Nanobody variants against an Asp23/Gls24 family protein

The target is an Asp23/Gls24 family envelope stress response protein from Actinomycetota: MKDDLKGEGVEISREAVATLAAQAASAVPGVAACQQKTVESITSRVKREFVHKGVKVEREDGSYRLSVYLRVCYGVNLPSLAYEVARKVKDYVEGLTEVAVDEVEVVIEDVEMPD

The starting binder is a nanobody, numbered sequentially along its chain: EVQLVESGGGLVQAGGSLRLSCAASGFTFGDYAMGWYRQAPGKQRVVVASISSDGTTKGSNSVKGRFTISRDNAKNTVYLQMNSLKPEDTAVYYCAKLVSISYGGFRIIFIYWGQGTQVTVSS

The two are predicted to dock like this:
């Protein structure tokens, strides 16, 4: 695995892109986790190839397509939260990789009940 | 409130068949895509098959040709016909309502899960 975020023409691993996306998503208030909530060992989720830290990364025609899988806090405005996650993920990944992110799909798989 | 109740699971010998049903309530069933997922012990939950509101289906390669998803909008029910079962098909099978919206130029998916039904395939 080669990771170099600073060179032009350098390939950035899909694991690194997923890590950046997960960091951006987790920073949004209302996101409980960027991964399946682990209530029991049988509740883990597997997504298609290149799923890492709750992010599926596809690269097509020189751009990324990302899917971010979230558990969110109860009581948040779900469309607004998901939009904020998608926007931050797109901006953060594009800013650090200098590769266009053509699509961000936000998948809300669970809601964490109130404390 | 969205309710999804799976049934039809059980113990079956390899090579056998089962039909899973998922009775749905609390939403306009015909407007939404539905899916079947499965989770083996100690493994992550994976998609088995999905069916759009218009009846278009997609299935995973691991079950292609053996499993068929269908829906009956009059009965608010989605089905998974499982043929030629193998021990590796042993899992908890979950029905899911899939909500896809566009908001602010992004695609947002909400997944609502049923409680699951156990399928055990013995050799």
């Amino acid at each position: 695995m080669k990771d170099d975020l600073k060179g032009e023409g350098v390939e950035i691993s899909r694991e690194a892109v997923a890590t950046l996306a997960a960091q951006a998503a987790s920073a949004v208030p209302g996101v409980a986790a960027c991964q399946q909530k682990t209530v029991e060992s049988i509740t883990s989720r597997v997504k298609r190839e290149f799923v890492h830290k709750g992010v599926k990364v596809e690269r097509e025609d020189g751009s990324y397509r990302l899917s971010v899988y979230l558990r969110v806090c109860y009581g948040v405005n779900l469309p607004s939260l998901a939009y904020e996650v998608a926007r931050k993920v797109k901006d953060y990944v594009e800013g650090l990789t200098e590769v266009a992110v053509d699509e961000v799909e936000v998948v809300i798989e669970d809601v964490e009940m109130p404390d | 409130e969205v309710q999804l109740v799976e049934s039809g699971g059980g113990l079956v010998q390899a090579g056998g068949s089962l039909r899973l049903s998922c009775a749905a309530s609390g939403f306009t069933f015909g407007d939404y895509a539905m899916g079947w997922y499965r989770q083996a012990p100690g493994k992550q939950r994976v998609v088995v098959a999905s069916i759009s509101s218009d009846g278009t289906t997609k299935g995973s390669n691991s079950v292609k040709g053996r499993f068929t998803i269908s829906r009956d909008n009059a009965k608010n029910t989605v089905y998974l016909q499982m043929n030629s079962l193998k021990p590796e098909d042993t899992a908890v099978y979950y029905c899911a309502k899939l909500v896809s919206i566009s908001y602010g130029g992004f695609r947002i998916i909400f997944i609502y899960w049923g409680q699951g039904t156990q399928v055990t395939v013995s050799s």

Nothing here is measured; structures and binding outcomes alike are computed predictions.

Problem: In the binder's CDR3 loop, Gly105 has no steady target contact, while Arg107 forms a salt bridge with target Glu105 and a backbone hydrogen bond with target Val106. Would Gly105Pro/Arg107Phe make the binder better?

Solution: Probably, yes, and both substitutions carry forward. Both new residues form backbone bonds with target Val104, and Phe107 lies against target Arg45, Glu103 and Glu105. The binder's framework also gains contacts with target Gln36, Thr38 and Val39. Proline may stiffen the loop while the ring covers more surface, but their contributions cannot be separated.

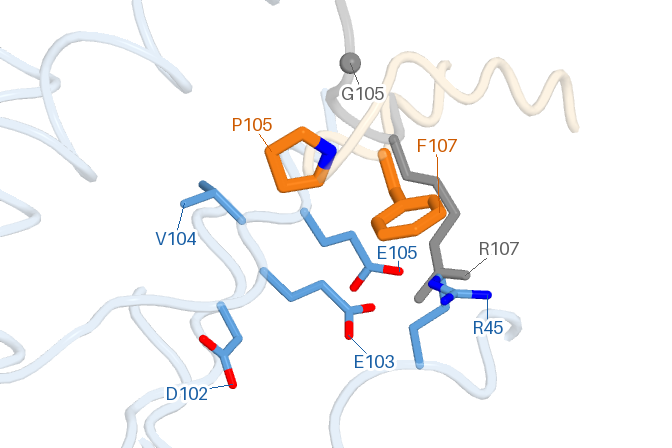
Gly105Pro/Arg107Phe near target Arg45, Glu103, Val104 and Glu105, with old side chains gray, new ones orange and target residues blue. Only one of the repeated predictions is pictured each time, with dashes for its possible hydrogen bonds; the discussion ignores those that don't recur across predictions.

Problem: Binder Phe106 touches target Tyr83, Ala86, Arg87, Lys90 and Val104. Binder Phe107 and Ile109 pair with the target strand around Val106. Does Phe106Asn/Phe107Leu/Ile109Leu compromise binding relative to the best design so far?

Solution: Yes, severely, according to the prediction. No reliable binding arrangement emerges. Polar asparagine may suit the helix surface poorly, though all three substitutions could contribute.

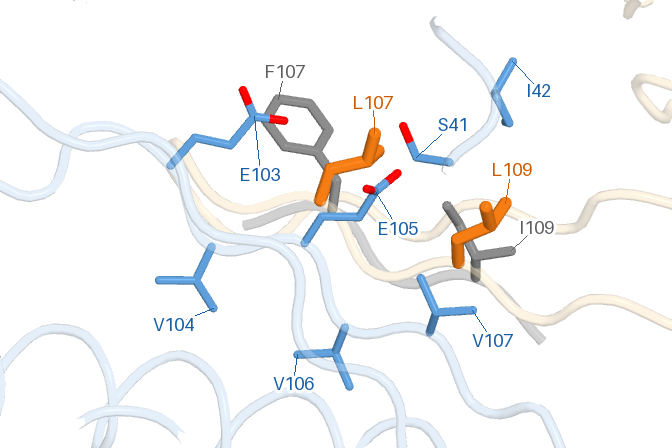
Phe107Leu/Ile109Leu near target Ser41, Ile42 and Glu103 through Val107.

Problem: Binder Phe106 spans Tyr83, Ala86, Arg87 and Lys90 on the target's helix and Val104 on its strand. Would you keep the Phe106Thr design or drop it?

Solution: Drop it; predicted binding suffers greatly. The binder's placement becomes uncertain, perhaps because small, polar threonine covers too little of this patch.

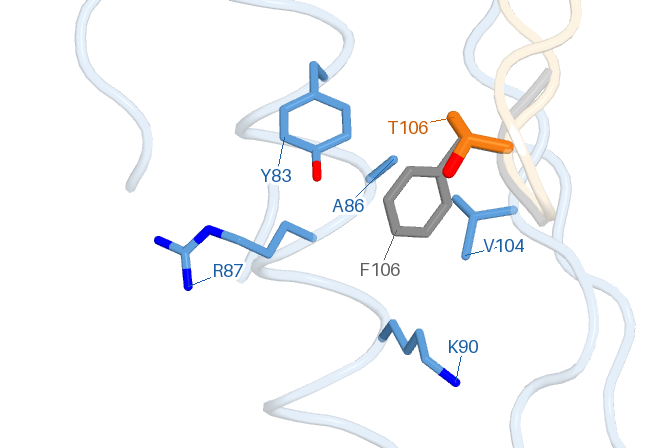
Phe106Thr with target Tyr83, Ala86, Arg87, Lys90 and Val104.

Problem: Binder Phe107 rests on target Arg45, Glu103 and Glu105, and binder Ile109 on target Thr43, Glu105 and Val107. After Phe107Leu/Ile109Leu, does the binder attach better than before?

Solution: No, it is expected to attach less well. Its contacts cannot be assigned, but at least one leucine seems to fit poorly. The loss is milder than with Phe106Asn included, suggesting that the asparagine does harm of its own.

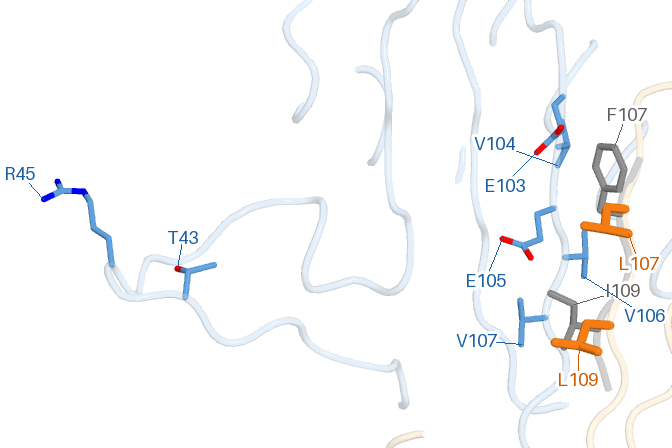
Phe107Leu/Ile109Leu beside target Thr43, Arg45 and Glu103 through Val107.

Problem: Binder Phe106 covers the target helix around Ala86, binder Ile108 touches target Ala82, and binder Ile109 meets target Thr43, Glu105 and Val107. Would Phe106Gln/Ile108Trp/Ile109Val make the binder better?

Solution: Probably not; it looks far worse, with no dependable model of the complex. Glutamine's polarity, tryptophan's bulk or valine's shorter reach could each be responsible.

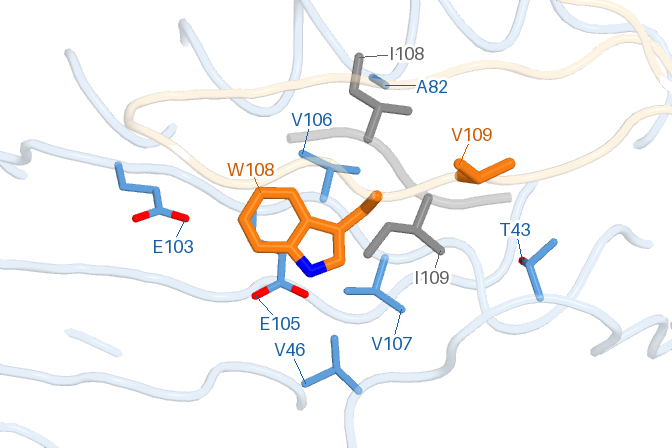
Ile108Trp/Ile109Val near target Thr43, Ala82, Glu105 and Val107.

Problem: Binder Pro105 bonds to the backbone of target Val104, binder Ile108 touches target Ala82, and binder Ile111 lies against target Val107 and Glu109. Does Pro105Arg/Ile108Val/Ile111Tyr compromise binding?

Solution: Yes, the computed loss is large, and the new contacts are uncertain. A looser loop or disturbed packing might explain it, but no substitution can be singled out.

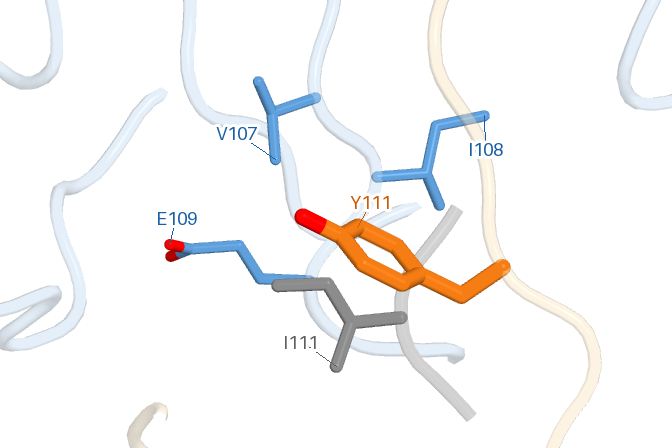
Ile111Tyr with target Val107, Ile108 and Glu109.

Problem: The ring of binder Phe106 sits against target Tyr83, Ala86, Arg87, Lys90 and Val104. Would you keep or drop Phe106Leu?

Solution: Drop it; modelled binding falls sharply, and the binder finds no convincing position. Leucine is also hydrophobic, so side chain shape probably matters here too.

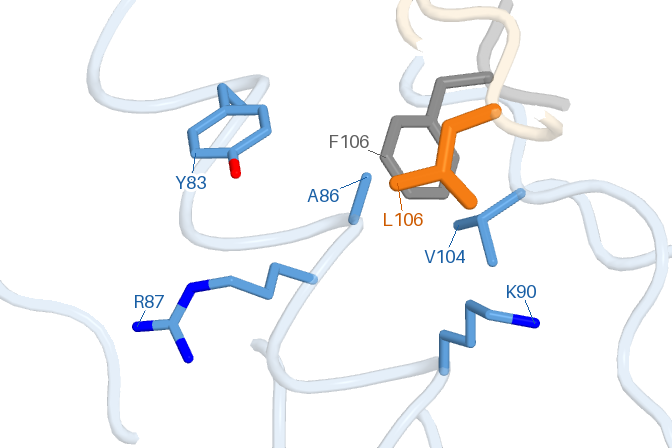
Phe106Leu among target Tyr83, Ala86, Arg87, Lys90 and Val104.

Problem: Binder Phe110, in CDR3, contacts Leu78 and Pro79 on the target's helix and Ile108 on its strand. Could you say whether the binder attaches better after Phe110Ile?

Solution: Yes, it is predicted to attach far better, and Phe110Ile carries forward. Ile110 keeps the same partners. Binder Tyr112 now reaches target Leu78, and binder Arg45 no longer sits close to the similarly charged target Lys37, although packing by binder Val47 on target Glu40 and binder Phe106 on target Val104 is lost. The smaller, branched side chain may settle more easily between helix and strand.

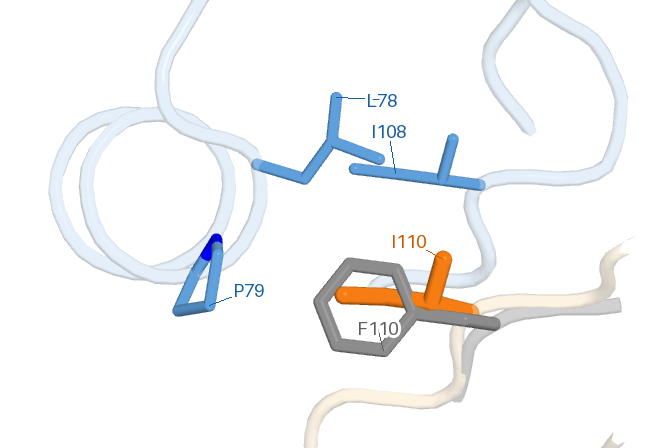
Phe110Ile with target Leu78, Pro79 and Ile108.

Problem: Binder Phe106 touches target Tyr83, Ala86, Arg87 and Lys90, while its neighbour Phe107 covers target Arg45, Glu103 and Glu105. Would Phe106Tyr/Phe107Met improve the binder?

Solution: Probably not; it looks worse. Tyr106 keeps the helix contacts and Met107 the backbone bonds, but Met107 loses target Arg45 and Glu103. Elsewhere, the binder gains a contact with target Lys90 and loses others with Thr38 and Ile42. Reduced coverage by methionine is a plausible cause, though tyrosine's hydroxyl may also matter.

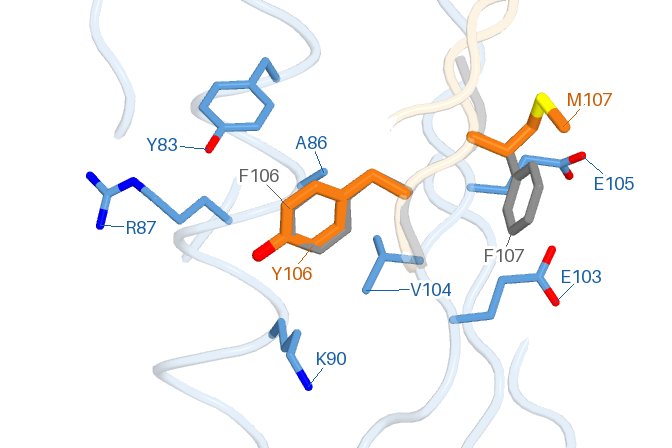
Phe106Tyr/Phe107Met near target Tyr83, Arg87, Lys90, Glu103 and Glu105.

Problem: Binder Lys58, in CDR2, leans on target Ile42, and binder Tyr112, in CDR3, on target Leu78. Does Lys58Glu/Tyr112Phe compromise binding?

Solution: No, it is predicted to roughly match the best design so far, which stays unchanged. Both contacts persist, suggesting that they rely on the side chains' carbon portions more than on charge or a hydroxyl.

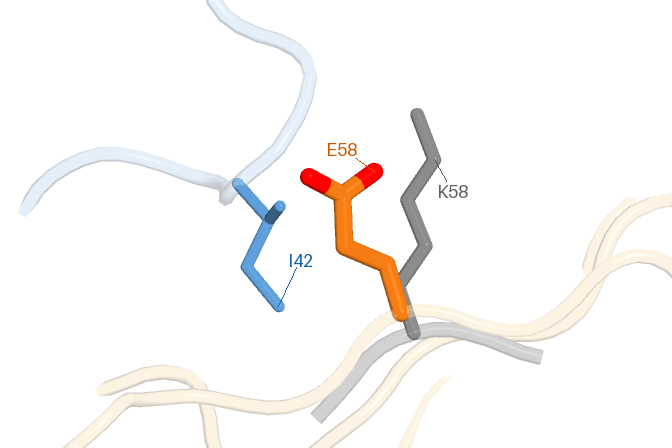
Lys58Glu beside target Ile42.

Problem: Binder Tyr112 rests against target Leu78. Would you keep or drop Tyr112Phe alone?

Solution: Either way; computed binding hardly shifts, and the design is not adopted. Phe112 still meets target Leu78, and binder Val47 regains target Glu40. The hydroxyl appears dispensable.

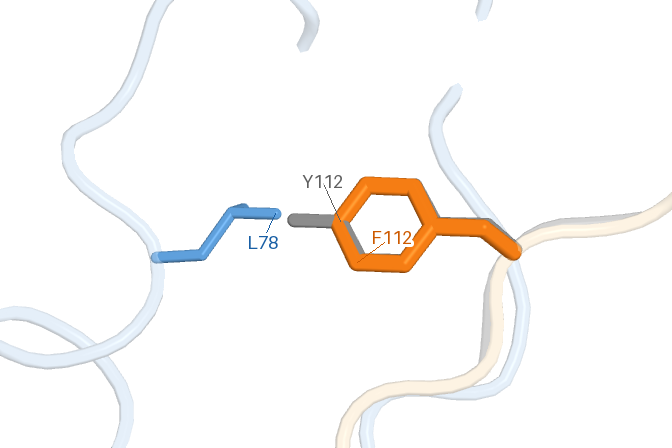
Tyr112Phe beside target Leu78.

Problem: Binder Ile109 lies over target Glu105 and Val107, with backbone bonds to target Val106 and Ile108. After Ile109Thr, does the binder attach better?

Solution: No, it is modelled as attaching less well. Thr109 retains the backbone bonds and target Val107 but loses target Glu105, while binder Arg45 replaces Tyr37 against target Thr38. Threonine is branched like isoleucine, but probably offers too little nonpolar surface.

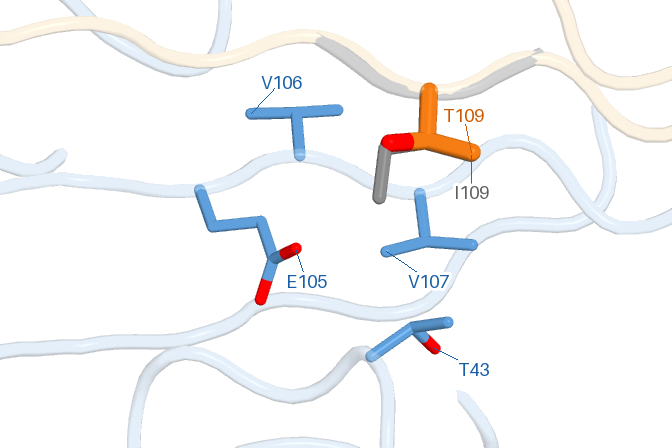
Ile109Thr with target Thr43, Glu105, Val106 and Val107.

Problem: Binder Ile111 touches target Val107 and Glu109 and shares a backbone bond with target Ile108. Would Ile111Asp make the binder better?

Solution: Probably not; it looks much worse, and no trustworthy complex is predicted. Aspartate likely sacrifices hydrophobic packing while bringing a negative charge near target Glu109.

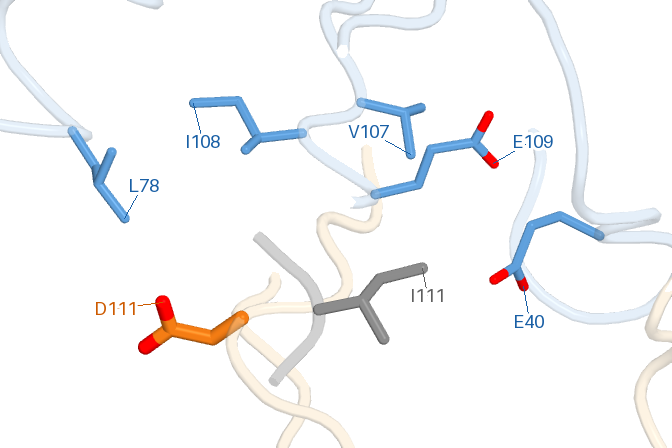
Ile111Asp laid onto the earlier design's pose, with target Glu40, Leu78, Val107, Ile108 and Glu109.

Problem: Binder Gly59, in CDR2, just grazes target Ile42. In CDR3, Ser100 has no lasting target contact and Tyr112 touches target Leu78. Does Gly59Ser/Ser100Leu/Tyr112Phe compromise binding?

Solution: No, it is a predicted improvement, and all three substitutions carry forward. Their own contacts are unchanged, but binder Val47 gains target Glu40 and Ser41. Since Tyr112Phe alone looks neutral, the benefit probably involves at least one of the others, perhaps through loop shape; their direct contacts do not explain it.

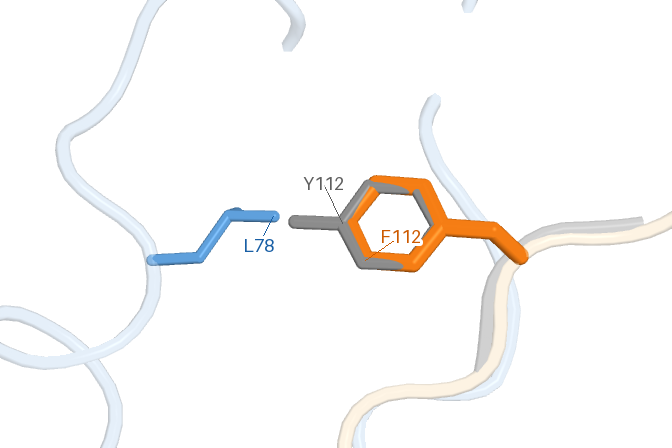
Tyr112Phe next to target Leu78.

Problem: Binder Ser59 brushes target Ile42, binder Phe106 covers target Tyr83, Ala86, Arg87 and Lys90, and binder Phe107 meets target Arg45, Glu103 and Glu105. Would you keep or drop Ser59Val/Phe106Val/Phe107Trp?

Solution: Drop it; predicted binding suffers badly. Trp107 keeps the same partners, Val59 has no steady one, and Val106 loses target Arg87 and Lys90. Framework hydrogen bonds to target Val39 and Glu40 also disappear. These losses may add up, but cannot be pinned on one substitution.

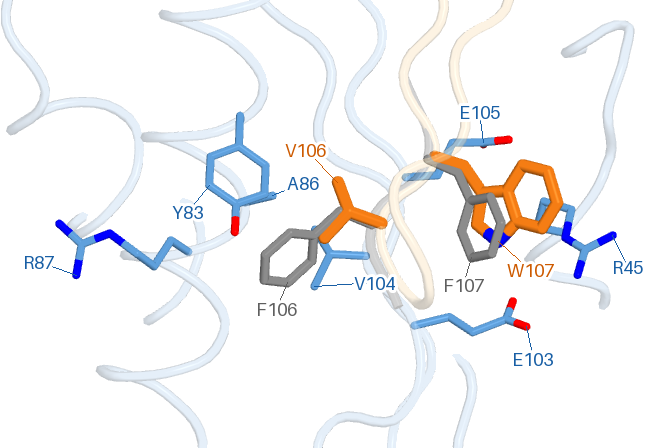
Phe106Val/Phe107Trp near target Arg45, Tyr83, Ala86, Arg87, Glu103 and Glu105.

Problem: Binder Ile109 contacts target Thr43, Glu105 and Val107, and binder Ile110 contacts target Leu78, Pro79 and Ile108. Could you say whether the binder attaches better after Ile109Met/Ile110Tyr?

Solution: No, it is expected to attach far less well. Met109 loses target Glu105. Tyr110 adds target Ala82 and a hydrogen bond to the target's Leu78 backbone, but binder Ile101 and Phe112 lose target Pro79 and Leu78, respectively. The ring may crowd out its neighbours, consistent with the result for Phe110Ile, though methionine may share the blame.

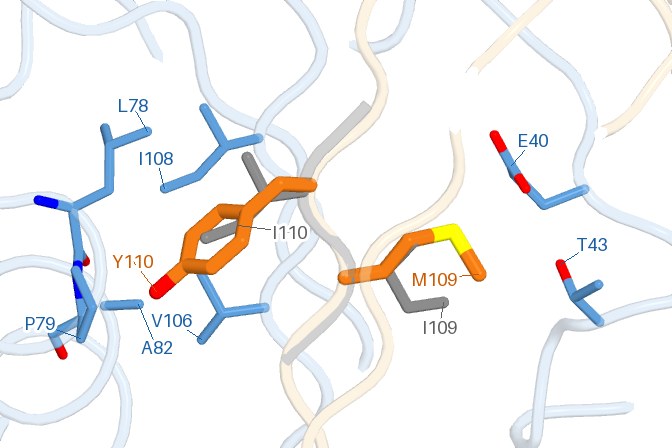
Ile109Met/Ile110Tyr with target Thr43, Leu78, Pro79, Ala82 and Ile108.

Problem: Binder Ser59 lightly touches target Ile42, while binder Phe107 and Ile109 follow the target strand, both contacting its Glu105. Would Ser59Arg/Phe107Trp/Ile109Leu improve the binder?

Solution: Probably not; it looks far worse. Arg59 finds no stable partner, Trp107 preserves the existing contacts, and Leu109 loses target Thr43 and Glu105. Leucine's branching may suit the strand less well, although the other substitutions could also hurt.

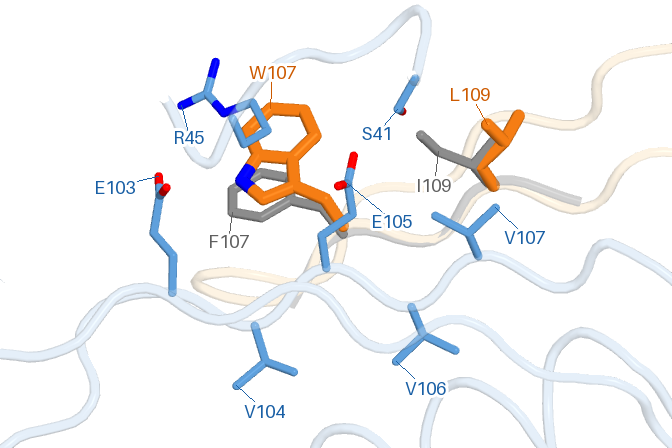
Phe107Trp/Ile109Leu near target Ser41, Arg45 and Glu103 through Val107.

Problem: Binder Thr56, in CDR2, has no steady target contact, and binder Phe106 rests on target Tyr83, Ala86, Arg87 and Lys90. Does Thr56Ser/Phe106Ile compromise binding?

Solution: No, its predicted binding about matches the best design so far, which is retained. Ser56 gains no partner, and Ile106 touches only target Tyr83 and Ala86. Isoleucine may cover the essential part of the patch, but the contacts do not explain why leucine fares so differently in an earlier background.

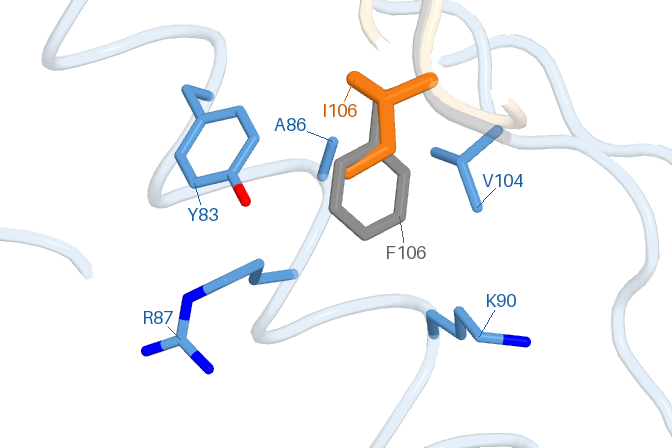
Phe106Ile with target Tyr83, Ala86, Arg87, Lys90 and Val104.

The best design overall, predicted to bind far better than the start, carries Gly59Ser/Ser100Leu/Gly105Pro/Arg107Phe/Phe110Ile/Tyr112Phe: EVQLVESGGGLVQAGGSLRLSCAASGFTFGDYAMGWYRQAPGKQRVVVASISSDGTTKSSNSVKGRFTISRDNAKNTVYLQMNSLKPEDTAVYYCAKLVLISYGPFFIIIIFWGQGTQVTVSS

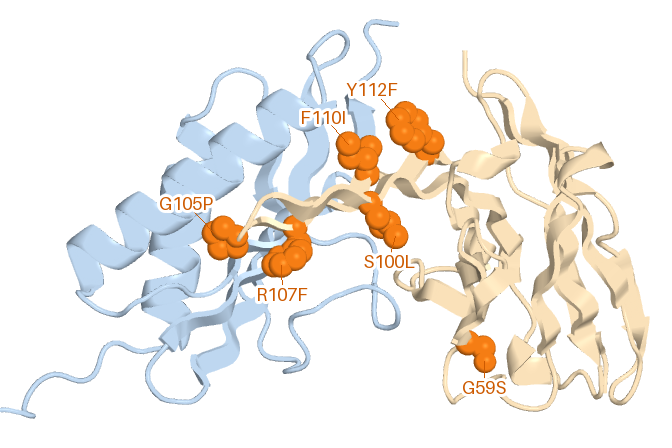
The final complex, with the target pale blue, the binder pale orange and side chains that differ from the start as orange spheres.

The predictions favor a CDR3 that pairs its backbone with target Val104, Val106 and Ile108 and lays hydrophobic side chains over both strand and helix. Along the strand, they favor binder Pro105 and Phe107 together, with branched, nonpolar isoleucines at 109 and 111. Toward the helix, they favor binder Phe106, isoleucine over an aromatic ring at 110, and either phenylalanine or tyrosine at 112. Isoleucine at 106 appears tolerated alongside Thr56Ser.

Binder Ile101, Tyr103 and Ile108 complete the modelled helix contacts, while framework Tyr37, Gln44 through Val47 and Trp113 hold the target loop from Gln36 to Ile42. Binder Ser59 and Leu100 are favored as a set with Phe112, despite little contact of their own.

The predictions argue against threonine or leucine at binder position 106, threonine at 109 and aspartate at 111. Leucine, methionine or tryptophan at 107, leucine, valine or methionine at 109, and tyrosine at 110 also appear only in poorer designs, though always alongside other substitutions.